Client: The target is leucine-rich repeat-containing protein 74A-like from Percomorphaceae, possibly a single domain of it: MLGRSCLEFLDLSWNRLRGASSLFAALKVNSTLKQLLLSHSSLGGTEAKCLSQALTENRTLELLDLSANTMDDEAAGLLSLGLTSNPTLRVLKLVYNPMTNTGALSLLKAALSNKSALENLDISSVFVNEDFVEMLTEARRRRRPALDVQHSAMSFVTRNLTALQVFKESLAERNMSVMDFFKALDKEGSRQVSTADFRKAVKEANLPLDQHQLGWLVRKFDGKCTCRIAYSQFADI

The starting binder is a nanobody: QVQLQESGGGLVQAGGSLRLSCAVSGILVSRSNNYWYRQAPGKQRELVAIIEPGGSTGYADSAKGRFTISRDNTKNTVYLQMDNLKPEDTAVYYCNAVSVEDNYWGQGTQVTVSS

In silico complex, binder last:
């Protein structure tokens, strides 16, 4: 029985768990388990409620991996209740769950609780908004410099869509097309330019693209990562 | 209004193949995480595959090597190619799109694999 075992590590990942509530009831009273891996285990809101209750009482678990389950924003909210009052969990992984910024924000607020000792929150597949990033940045600056949160950025996705628009509009202000820009850069007439020369030319022209926007623009033009841009295919961009 | 419409399910013999499609309107598949889930009768919904905006993919262990998730951004459509199908693959398959603020599900398509 988990509640009275000497086990410090338990990997139940890739299992269709029957009686997950029994596992979490045992976790509630267990004092030996440090790491629990439950990735790809079909866990959702019902399990999140039970697990949250276990986290309010458990004082030994340090790593919990719930990646690749069905933890949506409601499940994240339920988990955040237990996380708020748990002083021993250090790592929580929730990659590849159908969670939005709402769930991510619930988890961040719980991780920033005075009682929480969380050091790593891995939600690296979850897009977050500006309010989330501001809250994390301020918390890291003031109280929690060691807290590491992995997430996807909304500005990253938005910048991919706007990076091309920024590029085209800034060139149009100079009466240049995208093709004109590439042709001016292609001194040898090879109909290709290196990605390094492209990056340099963008910086030298002082186009209003940051490093993230420039990086995604390069990937758009060199989708096969050859380090060359065969630009004649972009004539009608 | 965001809509996800699955198609391509049906009855197939064990060892056969099916290609599922998820046509998306109202959001761009290039700007969301796109998932395939499945739910067999009497079981919980489980993750099958994911494709991220940058093209990175992931698979459940039961699908790895047999299923391939892909995306066509010009048709705004996500695909699941399922090869070497087994009776235990019988389920309703759902597509799911998750962005910053929104989580959308399709209605599902039935896949039945006969022995």
């Amino acid at each position: 029985m988990l509640g009275r075992s000497c086990l410090e590590f338990l990997d139940l990942s890739w299992n269709r768990l029957r009686g997950a509530s029994s596992l979490f009831a045992a976790l509630k009273v267990n004092s030996t388990l440090k790491q629990l891996l439950l990735s790809h285990s079909s866990l959702g809101g019902t399990e999140a409620k039970c697990l949250s209750q276990a986290l309010t009482e458990n004082r030994t678990l340090e790593l919990l991996d719930l990646s690749a389950n069905t933890m949506d924003d409601e499940a994240a909210g339920l988990l955040s209740l237990g996380l708020t009052s748990n002083p021993t969990l250090r790592v929580l992984k929730l990659v590849y769950n159908p969670m939005t910024n709402t769930g991510a924000l619930s988890l961040l607020k719980a991780a920033l609780s005075n009682k929480s000792a969380l050091e790593n929150l891995d939600i690296s597949s979850v897009f977050v908004n500006e309010d989330f990033v501001e809250m994390l940045t301020e918390a890291r600056r003031r109280r929690r410099p060691a807290l590491d949160v992995q997430h996807s950025a909304m500005s990253f996705v938005t910048r991919n869509l706007t990076a091309l628009q920024v590029f085209k509009e800034s060139l149009a202000e100079r009466n240049m097309s995208v093709m004109d820009f590439f042709k001016a850069l292609d001194k040898e007439g090879s109909r290709q330019v290196s990605t390094a020369d492209f990056r340099k030319a963008v910086k030298e022209a002082n186009l209003p693209l940051d490093q993230h926007q420039l990086g995604w623009l390069v990937r758009k033009f060199d989708g096969k990562c050859t380090c060359r841009i065969a630009y004649s295919q972009f004539a009608d961009i | 209004q965001v809509q996800l419409q699955e198609s391509g399910g049906g009855l197939v013999q064990a060892g056969g193949s099916l290609r599922l499609s998820c046509a998306v309107s109202g959001i761009l598949v290039s700007r969301s995480n796109n998932y395939w889930y499945r739910q067999a009768p009497g079981k919980q919904r489980e993750l099958v595959a994911i494709i991220e905006p940058g093209g990175s993919t992931g698979y459940a262990d039961s699908a790895k090597g047999r299923f391939t998730i892909s995306r066509d951004n010009t048709k705004n459509t996500v695909y699941l190619q399922m090869d070497n199908l087994k009776p235990e693959d019988t389920a309703v398959y759902y597509c799911n799109a998750v962005s910053v603020e929104d989580n959308y599900w399709g209605q599902g398509t039935q896949v039945t694999v006969s022995s």

How does it sit?

Consultant: All structures and binding outcomes here are computed, not measured. Numbering is sequential along each chain, not by an antibody scheme. The binder's Tyr35, Ile50 and Glu52 gather around target Tyr96, its Asn33, Pro53 and Val100 around target Phe127, and its Val98 and Trp105 against target Pro98. In CDR1, Leu28 and Arg31 reach target Leu161 and Val157, while framework Glu46 forms a salt bridge with target Arg16.

Client: What does alanine in place of Ser99 do? That CDR3 serine only grazes target Thr100 and Phe127.

Consultant: Predicted affinity is about the same, so the baseline stays. Alanine still brushes target Thr100, and the hydroxyl seems dispensable.

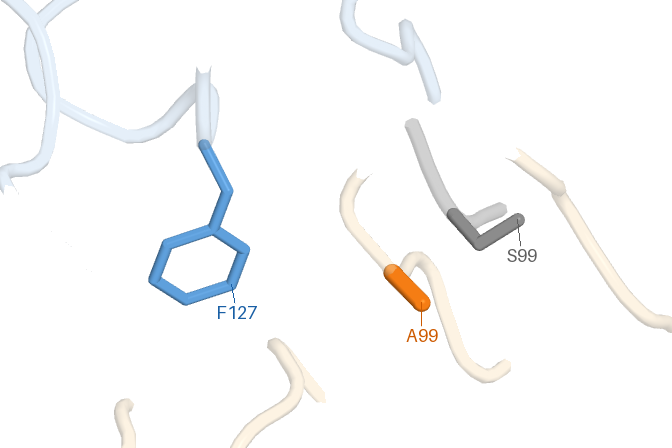
Alanine in place of Ser99 near target Phe127, with the old side chain gray, the new one orange and the target blue. These views use one predicted model apiece and draw its polar contacts as dashes; only those that persist from model to model count as bonds in the text.

Client: And leucine in place of Val98, the CDR3 residue resting on target Pro98?

Consultant: This mutant is predicted to bind far worse, with no reliable placement on the target. The spot may be too tight for a longer side chain.

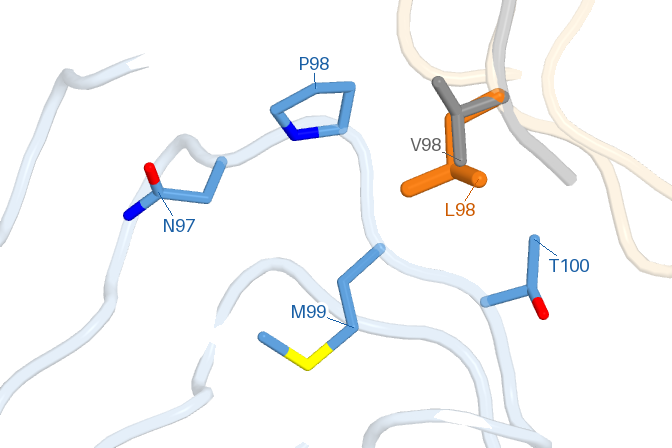
Leucine in place of Val98, overlaid on the earlier pose, with target Asn97, Pro98, Met99 and Thr100.

Client: Suppose we pair glutamine in place of Gly26 with alanine in place of Ser99. The glycine, in CDR1, has no stable contact.

Consultant: Predicted affinity increases, and this becomes the baseline. The binder shifts, and Gln26 lies against target Trp216 and makes a backbone hydrogen bond with target Ala163. Binder Leu28 leaves target Leu161 for Trp216, which framework Asn76 also reaches. Since alanine alone changed little, the glutamine probably drives the gain, perhaps by reshaping the loop.

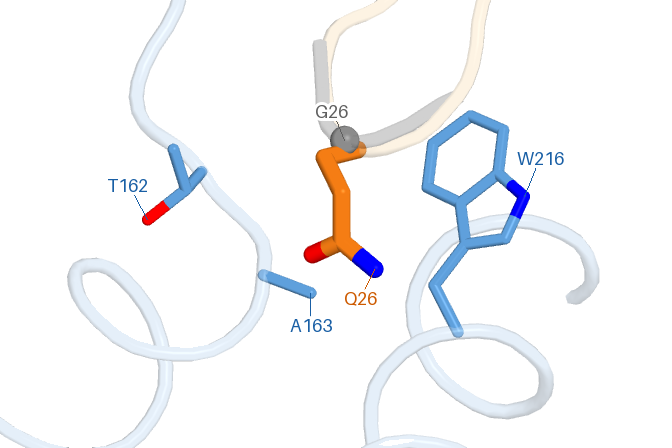
Glutamine in place of Gly26, with the old binder overlaid on the new pose, beside target Thr162, Ala163 and Trp216.

Client: How about lysine in place of Arg31? The arginine hydrogen-bonds to the backbone of target Val157 and lies along Thr158 and Asn160.

Consultant: Predicted affinity decreases sharply. The binder sits differently, and lysine finds no lasting partner. The charge is unchanged, so arginine's broad, flat, hydrogen-bonding tip is probably what matters.

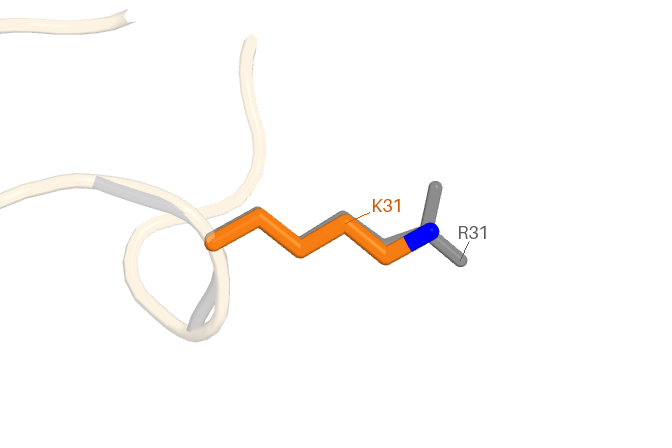
Lysine in place of Arg31, with the old binder overlaid on the new pose and no target residue close enough to draw.

Client: Take threonine in place of Leu28 with phenylalanine in place of Pro53. Leu28 touches target Trp216 and bonds through its backbone to Asn160, while Pro53, in CDR2, meets target Phe127.

Consultant: The pair is predicted to bind far worse, and no dependable pose emerges. Threonine offers less hydrophobic surface and phenylalanine may crowd its site, but either could be responsible.

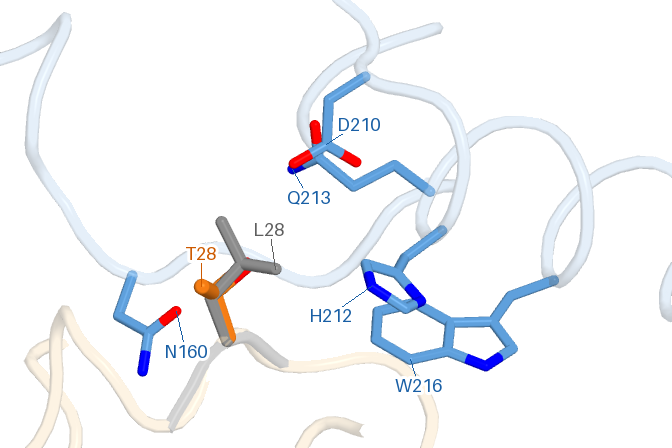
Threonine in place of Leu28, overlaid on the earlier pose, with target Asn160, Asp210, His212, Gln213 and Trp216.

Client: What about asparagine in place of Asp102, a CDR3 residue that skims target Thr100?

Consultant: It is predicted to bind better and is carried forward as the baseline. Asparagine makes the same faint contact, so the contacts don't explain the gain. Removing the negative charge may help.

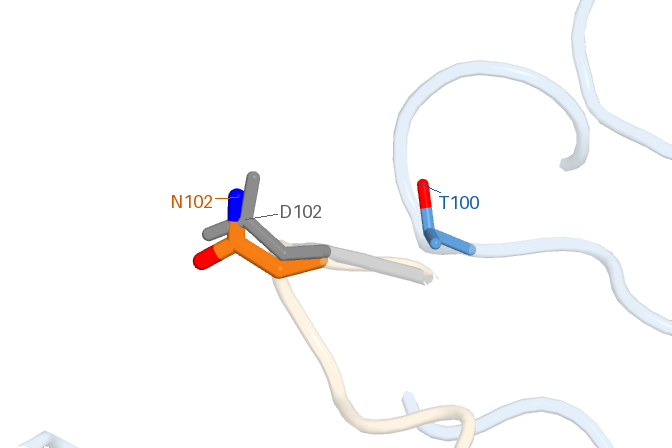
Asparagine in place of Asp102, beside target Thr100.

Client: And leucine in place of Ile27? That CDR1 isoleucine sits against target Asn160 and Thr162.

Consultant: Predicted affinity decreases steeply. Leucine holds no steady contact, the binder shifts, and its Leu28 loses target Asn160, Asp210 and Trp216. The two side chains are isomers, so isoleucine's shape probably helps position the loop.

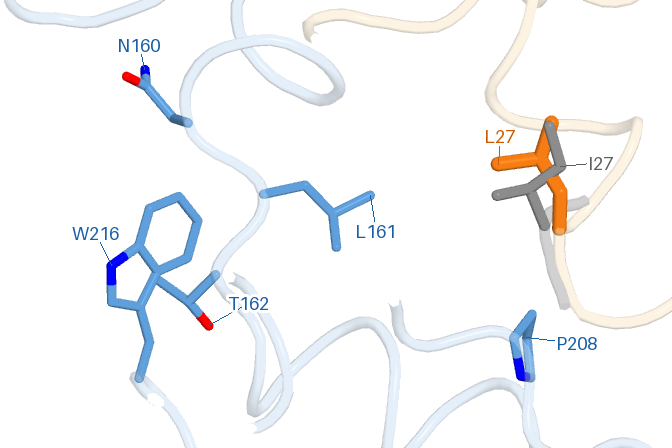
Leucine in place of Ile27, with target Asn160, Leu161, Thr162, Pro208 and Trp216.

Client: What happens with valine in place of Asn102, which has only that light touch on target Thr100?

Consultant: Predicted affinity hardly moves, and the baseline keeps asparagine. Valine touches just as lightly, while binder Glu101 gains a salt bridge with target Arg159. Two unlike neutral residues faring alike supports the idea that aspartate's charge was a drawback.

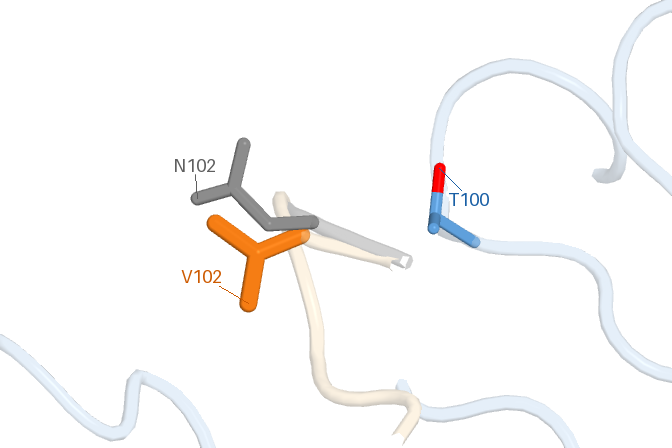
Valine in place of Asn102, beside target Thr100.

Client: Consider threonine in place of Ile27 with histidine in place of Tyr35. Ile27 meets target Asn160 and Thr162; Tyr35 lies on target Tyr96 and hydrogen-bonds to the Asn97 backbone.

Consultant: Together they are predicted to bind much worse. Thr27 has no stable contact, binder Leu28 again loses its partners, and His35 only brushes target Asn97 and Pro98. Histidine may be too short to do tyrosine's job, but the swaps' effects can't be separated.

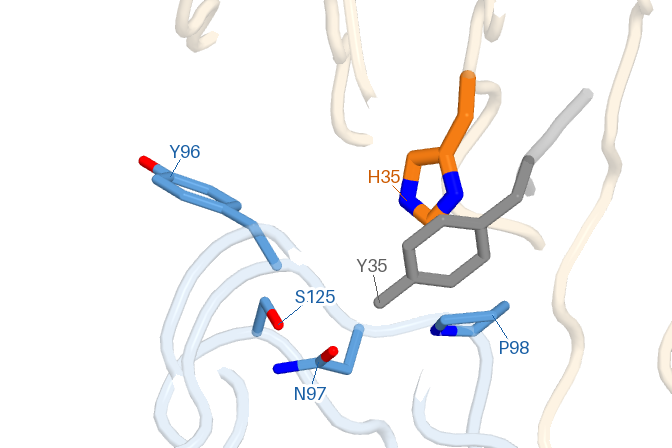
Histidine in place of Tyr35, with target Tyr96, Asn97, Pro98 and Ser125.

Client: And arginine in place of Glu101? This CDR3 glutamate just grazes target Thr100 and Asn129.

Consultant: Predicted affinity decreases greatly. Arginine only skims target Thr100, and binder Val100 loses its contact with target Arg159. A plausible cause is that a negative charge suits the neighborhood of Arg159, whereas a positive one is repelled.

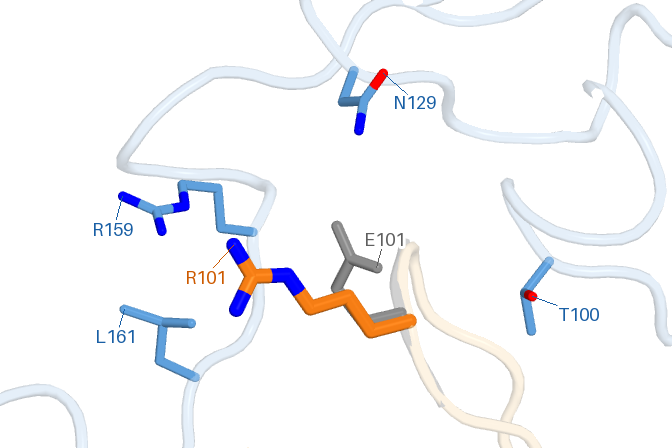
Arginine in place of Glu101, with target Thr100, Asn129, Arg159 and Leu161.

Client: What of threonine in place of Val100, in CDR3? The valine shares a backbone hydrogen bond with target Asn101 and contacts Phe127, Met154, Thr158 and Arg159.

Consultant: This mutant is predicted to bind better and takes over as the baseline. Threonine keeps the bond to target Asn101, nestles against Phe127, Val128, Asn129 and Arg159, and adds side-chain and backbone hydrogen bonds to the Thr158 backbone. It likely preserves valine's branched fit while giving a polar group on the target a partner.

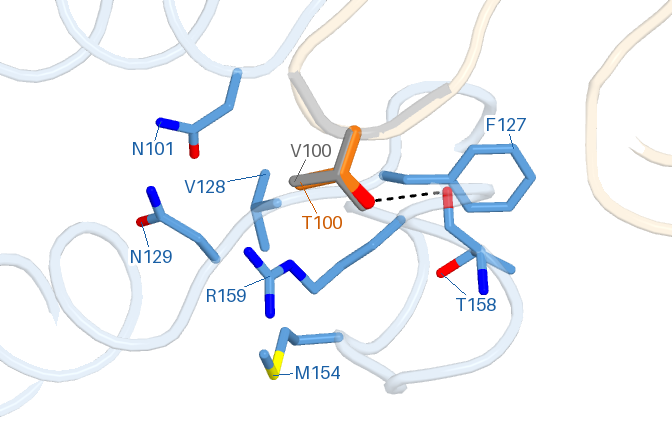
Threonine in place of Val100, with target Asn101, Phe127, Val128, Asn129, Met154, Thr158 and Arg159.

Client: How does tyrosine in place of Glu101 fare, given the glutamate's slight contact with target Thr100 and Asn129?

Consultant: It is predicted to bind worse. Tyrosine hydrogen-bonds to target Asn129 and Glu169 and reaches Ser170, Glu173 and Pro208, but the pose shifts and binder Ile27 and Leu28 let go of target Asn160. The new contacts apparently don't repay that disruption and the lost negative charge.

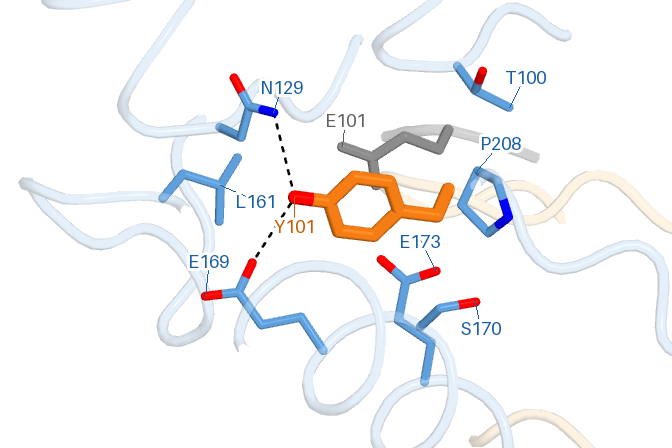
Tyrosine in place of Glu101, with target Asn129, Glu169, Ser170, Glu173 and Pro208.

Client: And glycine in place of Gln26? In this baseline the glutamine only brushes target Leu161, Thr162, Ala163 and Trp216.

Consultant: Predicted affinity decreases by a wide margin. Glycine lies loosely near target Pro208, Asp210 and Gln213, and binder Thr100 loses its contact with target Arg159. Glutamine may matter more for steadying CDR1 than for what it touches, since glycine makes a backbone more flexible.

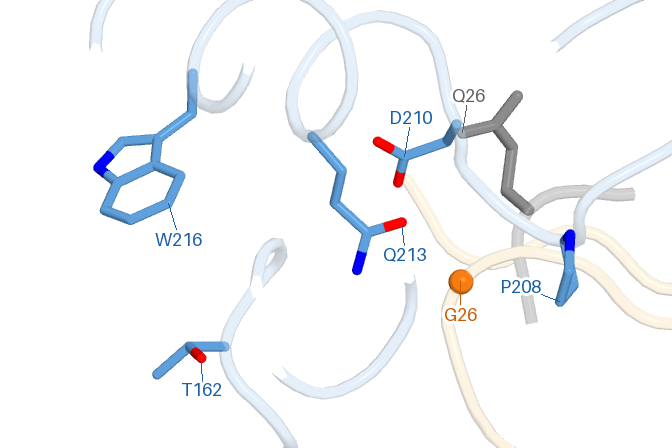
Glycine in place of Gln26, with target Thr162, Pro208, Asp210, Gln213 and Trp216.

Client: What about glycine in place of Gln26 together with glutamine in place of Val98, the residue on target Pro98?

Consultant: The combination is predicted to bind far worse than the baseline. Gln98 hydrogen-bonds to the backbone of target Asn97 and Met99, but the binder shifts and CDR1 loses contacts with target Asn160 and His212. Glycine alone was already very costly, so we can say only that Gln98 doesn't rescue it.

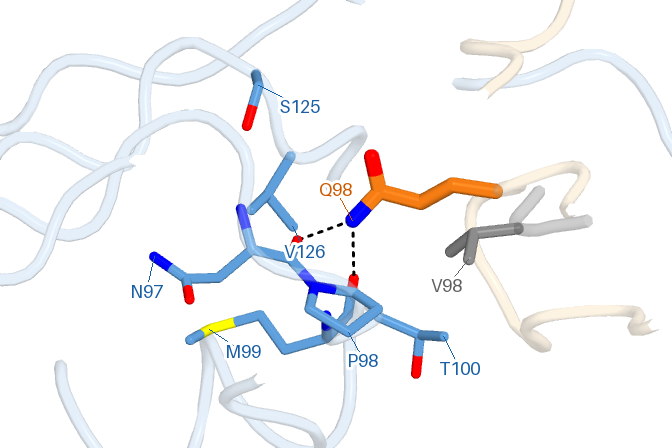
Glutamine in place of Val98, with target Asn97, Pro98, Met99, Thr100, Ser125 and Val126.

Client: And arginine in place of Ile27, against target Asn160 and Thr162?

Consultant: Predicted affinity decreases. Arginine finds no stable partner, the pose moves, and binder Leu28 loses target Asn160, His212 and Gln213. Every replacement at position 27 comes with Leu28 losing contacts, which suggests isoleucine braces its neighbor.

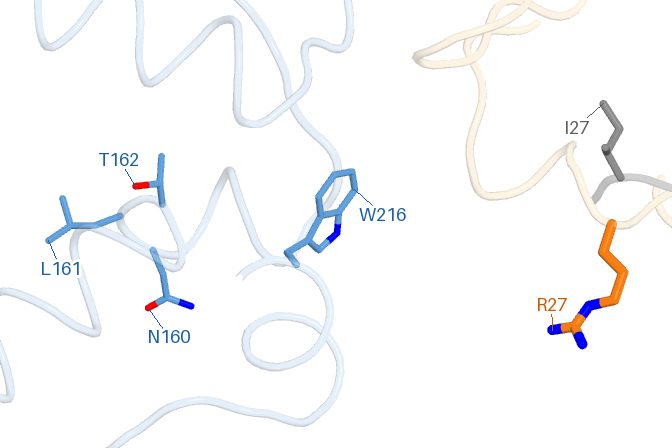
Arginine in place of Ile27, with target Asn160, Leu161, Thr162 and Trp216.

Client: Which design comes out best overall?

Consultant: The one carrying Gln26, Ala99, Thr100 and Asn102. It is predicted to bind far better than the start, with a confidently modelled interface: QVQLQESGGGLVQAGGSLRLSCAVSQILVSRSNNYWYRQAPGKQRELVAIIEPGGSTGYADSAKGRFTISRDNTKNTVYLQMDNLKPEDTAVYYCNAVATENNYWGQGTQVTVSS

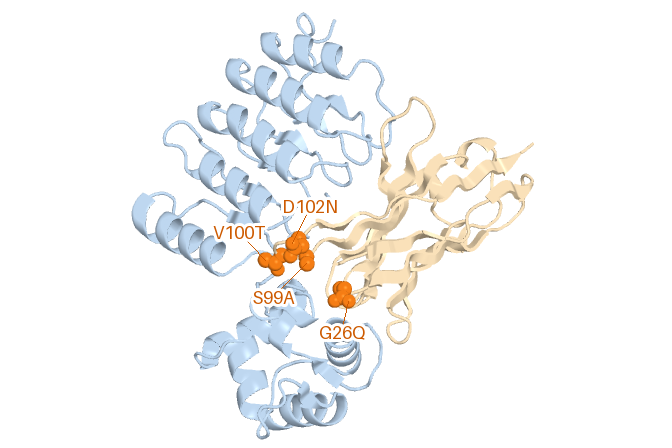
The final complex, with the target pale blue, the binder pale orange and the changed side chains as orange spheres.

Client: So what does this target want from a binder?

Consultant: The predictions favor a CDR1 held against the target's Asn160 and Trp216 region, with glutamine rather than glycine at 26, isoleucine at 27 and arginine at 31. Leu28 and Tyr35 make central contacts too, though neither was changed alone. In CDR3 they favor compact valine at 98 against target Pro98, threonine at 100 bonding to the target's Thr158 backbone, glutamate at 101 and a neutral residue at 102. Position 99 accepts serine or alanine. The contacts around target Tyr96 and Phe127 persist from start to finish and look worth preserving.

They argue against leucine at 98, arginine or tyrosine at 101, and even conservative swaps at 27 and 31. Above all, they disfavor swaps that loosen CDR1's hold on the target, even when new hydrogen bonds appear elsewhere.